User: Which surface of the target, the nucleoside diphosphate kinase regulator from Microvirga, does this 93-residue minibinder cover?

Target: MRENHDLPTISSTDYARLAGIATSGMRYRRIPSTARLLSGELRRARVVHASELPDDVVSMHSTVEFTDGITDRVRRATLVYPGEEDGGSGRISVLSPLGAALIGMAVGQSMRWHSATHGWRTLRVIRVVSEKERREPS

Starting binder: MKSLEEEVKDFKEELKDFDKFLKKVEKKPEDKKLRSEALRMAKKLFSAAEEIKELAEKENSASESFFKNMGAAENYLDSEIFYLSELEDEYNQ

Reply: It covers a patch of loops, strands and helices, mainly with its third helix. The patch includes arginines on one side (R73, R75, R76), nonpolar residues (L37, P97, L98), and loops around R29, D86 and A116. All structures and binding effects here are computed rather than measured.

User: True or false: with L22→E, the binder is predicted to bind less well than the starting design.

Reply: False; it is predicted to bind better. The leucine in the first helix only grazes target R29, whereas glutamate forms a salt bridge with it, probably a better use of a position facing a positive charge. This becomes the best design so far.

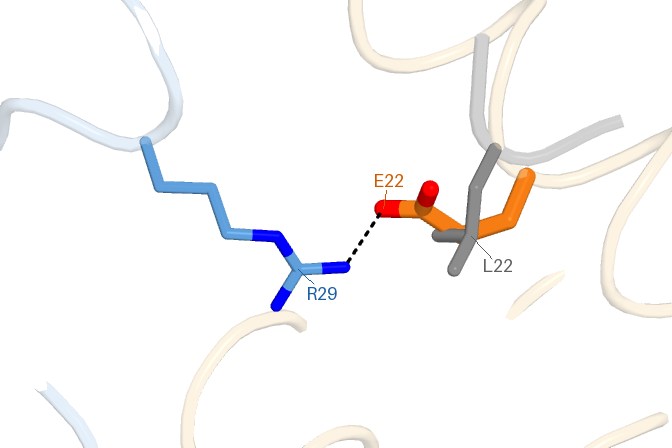
L22→E beside target R29, with the old side chain gray, the new one orange and target residues blue. Here and below, any dashes link polar atoms that lie close in one sampled model; the text counts only contacts that most of the models share.

User: Would N75→M/F82→I leave predicted binding unaffected?

Reply: No, it drops sharply, and no reliable complex emerges. Before these third-helix edits, N75 hydrogen-bonds to target D68 and touches L98, while F82 rests against target L37 and P97. Methionine lacks the polar amide and isoleucine the broad ring, but either edit could be responsible.

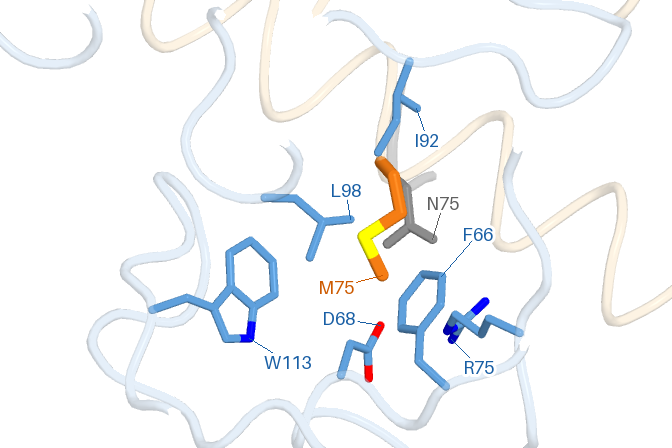
N75→M among target F66, D68, R75, I92, L98 and W113.

User: Is the E26→R/E86→S variant expected to bind more tightly than the best design so far?

Reply: No, about as tightly, so it is not kept. Binder position 26 trades contact with target Y28 and a salt bridge to R29 for a bridge to E85. Position 86 leaves target S33 and just brushes I31. Elsewhere, the binder gains contacts with target V74 and R76 but loses the E22 salt bridge and hydrogen bonds to target D68 and S115. The gains and losses may cancel.

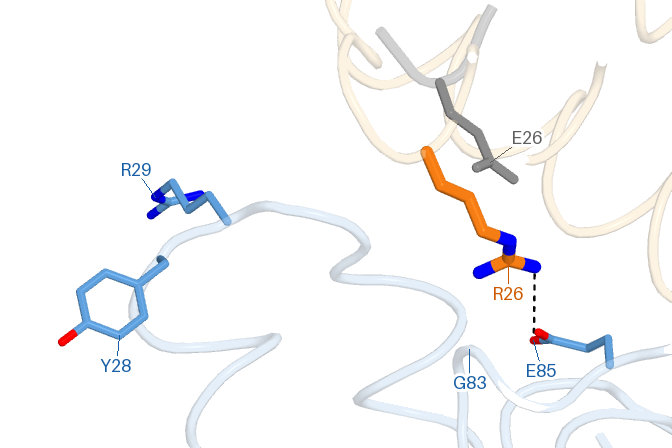
E26→R near target Y28, R29, G83 and E85.

User: Compare E64→D/E86→A with the best design so far: which has the tighter predicted binding?

Reply: The best design so far, by a wide margin; the variant has no dependable placement. Binder E64 has no consistent target contact, while E86 lies against target S33. Losing that contact is an incomplete explanation, since the serine variant loses it too, and this trial cannot separate the edits.

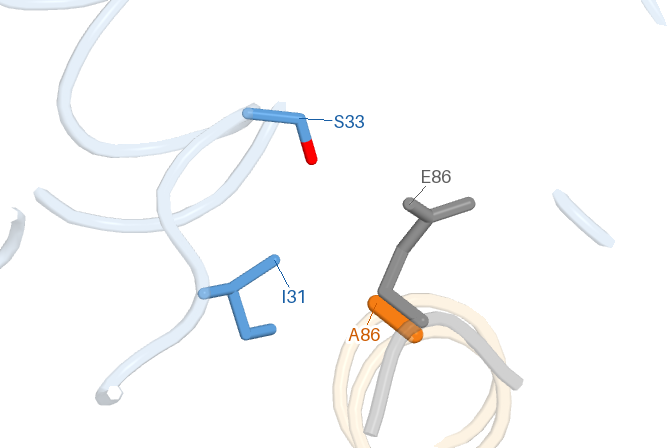
E86→A beside target I31 and S33.

User: With G71→S, is modelled binding tightened or loosened?

Reply: Loosened considerably, by the look of it. This third-helix glycine makes a backbone hydrogen bond to R75, on a target strand. Serine presses against R75 instead, and binder N75 loses its hydrogen bond to target D68. The helix may approach too closely here to fit even a small side chain.

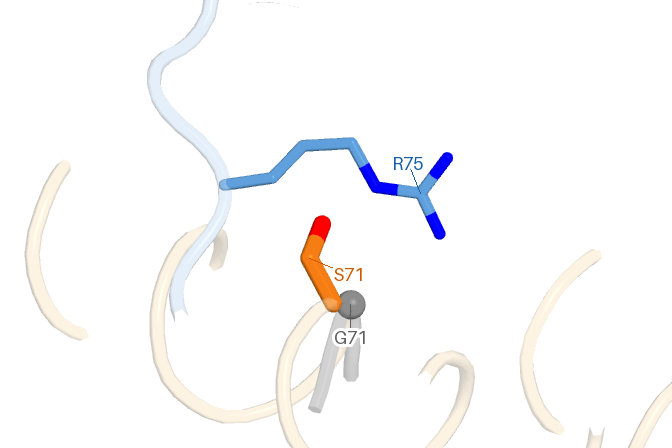
G71→S against target R75.

User: True or false: with S79→L, predicted binding falls below that of the best design so far.

Reply: True, it is predicted to bind less well. Serine only skims target S96, while leucine reaches I92, S96, P97 and L98. However, binder F82 loses target L37, and binder E86 shifts from S33 to I31. The added bulk may displace its neighbors, outweighing the new nonpolar contact.

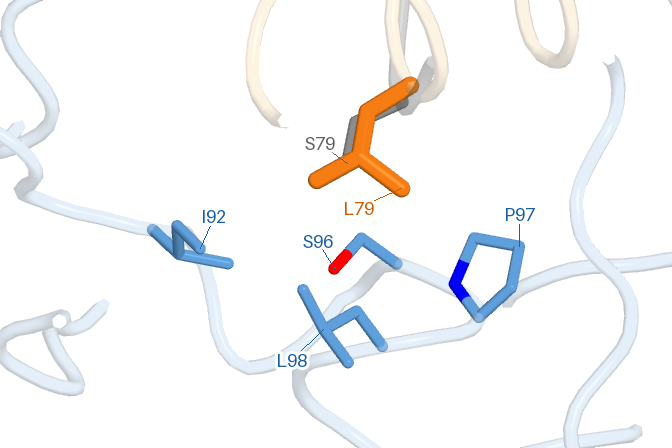
S79→L among target I92, S96, P97 and L98.

User: Is it true that G71→E would leave binding unaffected?

Reply: No, predicted binding falls steeply, with no trustworthy complex. Glutamate might seem suited to the nearby arginines, but it replaces the glycine whose backbone bonds to target R75. As with serine, a shortage of room is the likely problem.

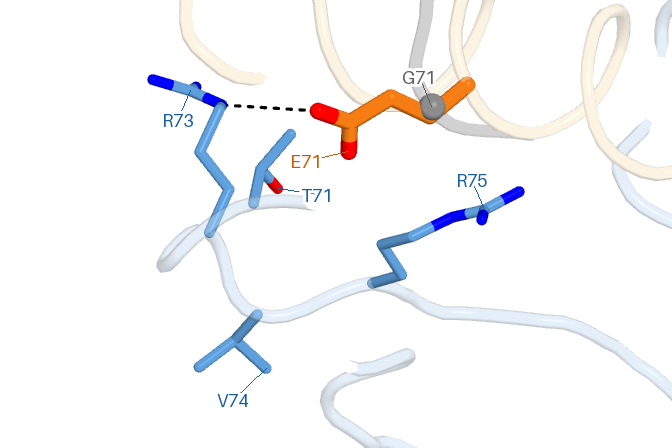
G71→E near target T71, R73, V74 and R75.

User: Does the E86→M variant bind more tightly in the predictions than the best design so far?

Reply: No, far less tightly, and its position on the target is uncertain. Binder E86 sits against target S33. The serine and alanine variants hint that a polar group suits this spot, though both carry another edit, and the contacts don't explain so large a loss.

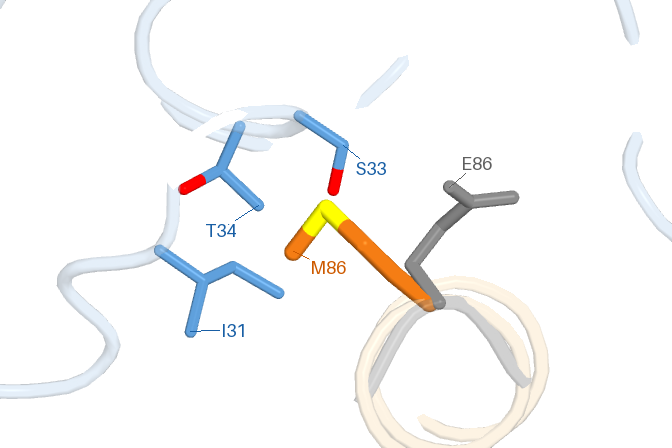
E86→M, laid onto the earlier design's pose, near target I31, S33 and T34.

User: Which is predicted to bind more tightly, D78→N or the best design so far?

Reply: The best design so far, by a long way; the variant finds no convincing fit. Binder D78, in the third helix, hydrogen-bonds to target S115 and T117 and to the backbone of A116 and T117. Asparagine is similar in size but loses the charge and swaps an accepting oxygen for a donor, so this loop probably needs a carboxylate.

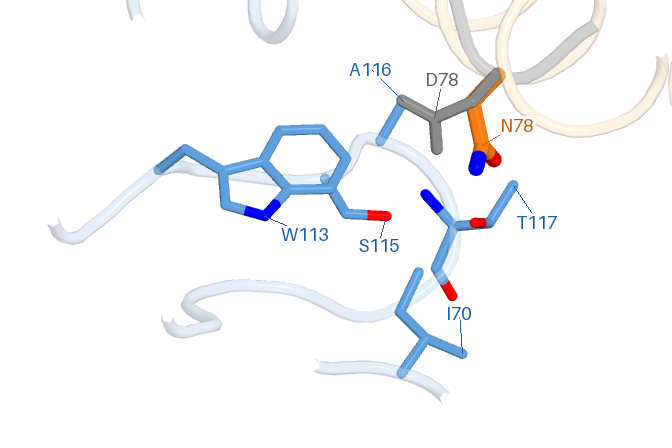
D78→N, laid onto the earlier design's pose, near target I70, W113, S115, A116 and T117.

User: Does Y76→A tighten or loosen predicted binding?

Reply: It appears to loosen it greatly, leaving no reliable complex. Binder Y76 lies against G87 in a target loop. Glycine leaves backbone exposed for a broad ring to cover, and alanine is presumably too short to reach it.

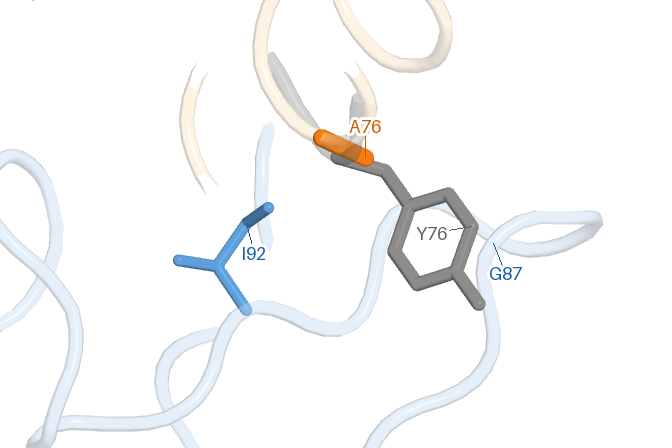
Y76→A, laid onto the earlier design's pose, near target G87 and I92.

User: True or false: S65→E/F67→Y is expected to bind less well than the best design so far.

Reply: False; it is expected to bind better, and both edits are carried forward. Binder position 65, previously without a lasting contact, forms a salt bridge with target R76, while tyrosine leans on target R73 as phenylalanine did. Binder K68 also reaches target V74, and N69 hydrogen-bonds to R76, although contacts with target S33, L37 and S115 are lost. The new charge pair is a plausible cause, but neither edit is tested alone.

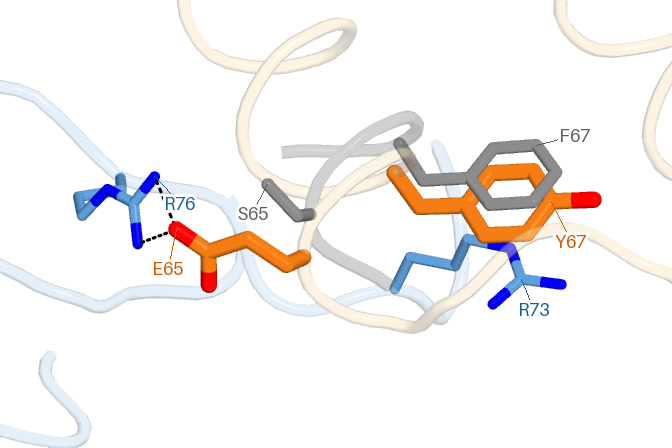
S65→E/F67→Y beside target R73 and R76.

User: Would E26→M/Y76→H leave modelled binding unchanged?

Reply: No, it drops, so the edits are set aside. Binder E26 touches target Y28 and forms a salt bridge with R29; methionine keeps neither contact. Binder Y76 now covers target D86 and G87, while the smaller histidine reaches only G87. Either loss could account for the result.

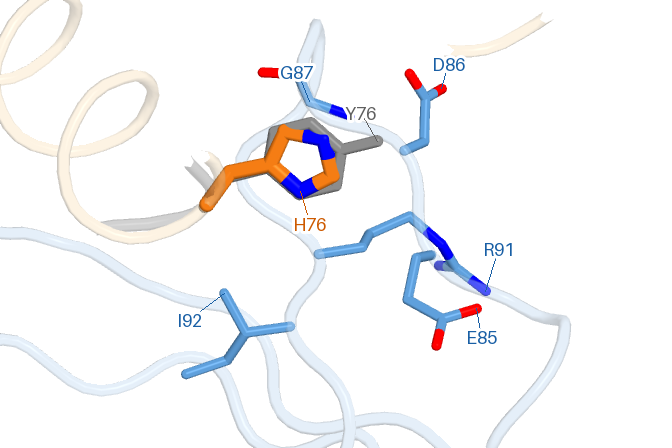
Y76→H near target E85, D86, G87, R91 and I92.

User: Is D78→M/I81→R predicted to bind more tightly than the best design so far?

Reply: No, much less tightly, with no credible arrangement on the target. Methionine cannot reproduce the hydrogen bonds from binder D78 to target A116 and T117, and arginine puts a long charged group where I81 touches A116. The asparagine trial suggests that losing D78 could be enough, leaving the arginine's effect unknown.

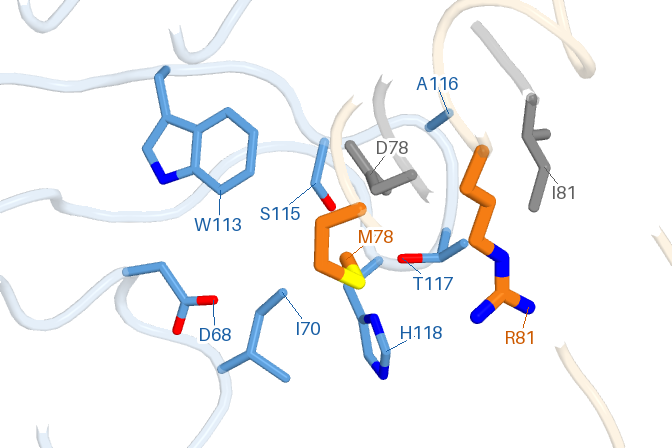
D78→M/I81→R, laid onto the earlier design's pose, near target D68, I70, W113 and S115 to H118.

User: Compare E90→W with the best design so far: which binds more tightly in the predictions?

Reply: The best design so far, by a large margin. Near the end of the third helix, binder E90 only grazes target I31 and P32, while tryptophan settles against P32. A ring against proline is often favorable, so the contacts leave this loss unexplained.

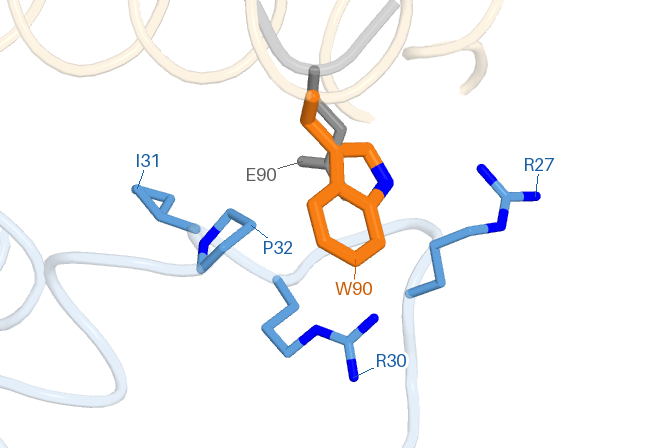
E90→W near target R27, R30, I31 and P32.

User: With F82→H, is predicted binding tightened or loosened?

Reply: Loosened a great deal, it seems. Histidine keeps phenylalanine's contacts with target T34 and P97 and adds a hydrogen bond to S33. Binder D78 regains its bond to target S115, while Y76 loses target D86. This largely nonpolar site probably prefers a large hydrophobic ring, which would also fit the earlier isoleucine variant.

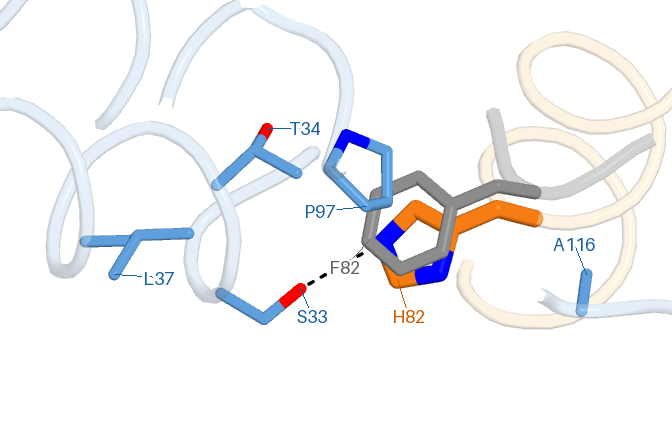
F82→H among target S33, T34, L37, P97 and A116.

User: True or false: with D19→Q, predicted binding is weaker than for the best design so far.

Reply: False; it is predicted to be stronger, and the edit is kept. Binder D19, in the first helix, sits near the like charge of target D86. Glutamine instead rests against D86 and hydrogen-bonds to it and to the backbone of G87. Binder E86 also recovers contact with target S33. Replacing repulsion with hydrogen bonding likely explains the gain.

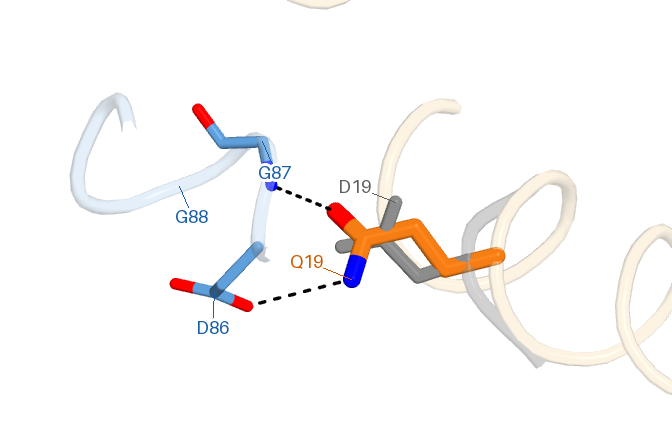
D19→Q beside target D86, G87 and G88.

User: Is it true that N69→D would leave binding unaffected?

Reply: Yes, predicted binding is essentially unchanged, so N69 stays. Its hydrogen bond to target R76 becomes a salt bridge. Binder E65 already pairs with that arginine, which may leave little for another negative charge to add.

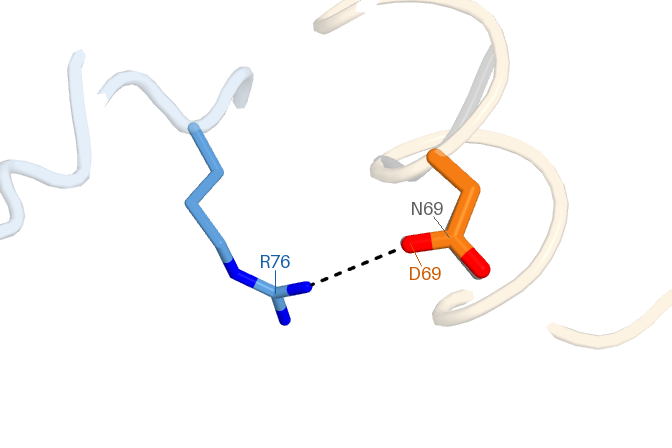
N69→D beside target R76.

User: Which design comes out best overall?

Reply: The one carrying D19→Q/L22→E/S65→E/F67→Y. It is predicted to bind far better than the starting design, and its modelled interface is confident.

Final binder: MKSLEEEVKDFKEELKDFQKFEKKVEKKPEDKKLRSEALRMAKKLFSAAEEIKELAEKENSASEEFYKNMGAAENYLDSEIFYLSELEDEYNQ

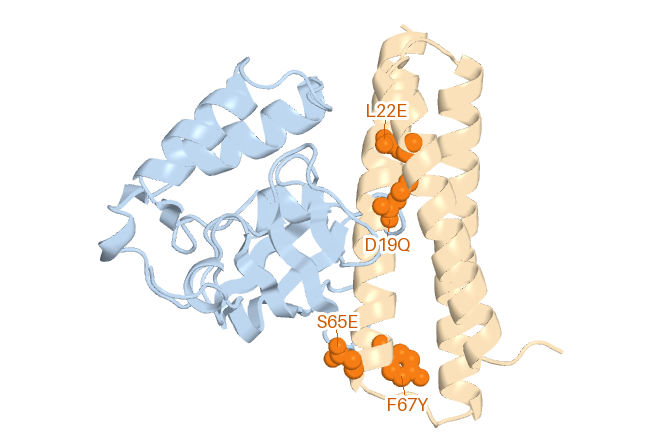
The whole final complex, with the target pale blue, the binder pale orange and side chains that differ from the start as orange spheres.

User: What does this target want from a binder?

Reply: The predictions favor a closely fitting third helix. It needs glycine at 71 against target R75, aspartate at 78 for the loop at A116 and T117, tyrosine at 76 over D86 and G87, and phenylalanine at 82 against T34, L37 and P97. They also favor a small residue at binder position 79 and keeping glutamate at 86 and 90, though the reasons for those glutamates are unclear.

Around that core, they favor polar residues matched to the target: glutamate at 22 facing R29, neutral glutamine at 19 facing D86, and glutamate at 65 facing R76, supported only together with tyrosine at 67.

They disfavor a side chain at binder position 71, losing the charge at 78, smaller or more polar replacements for the aromatic rings at 76 and 82, and added bulk at 79 or 90. An extra contact alone does not ensure better predicted binding.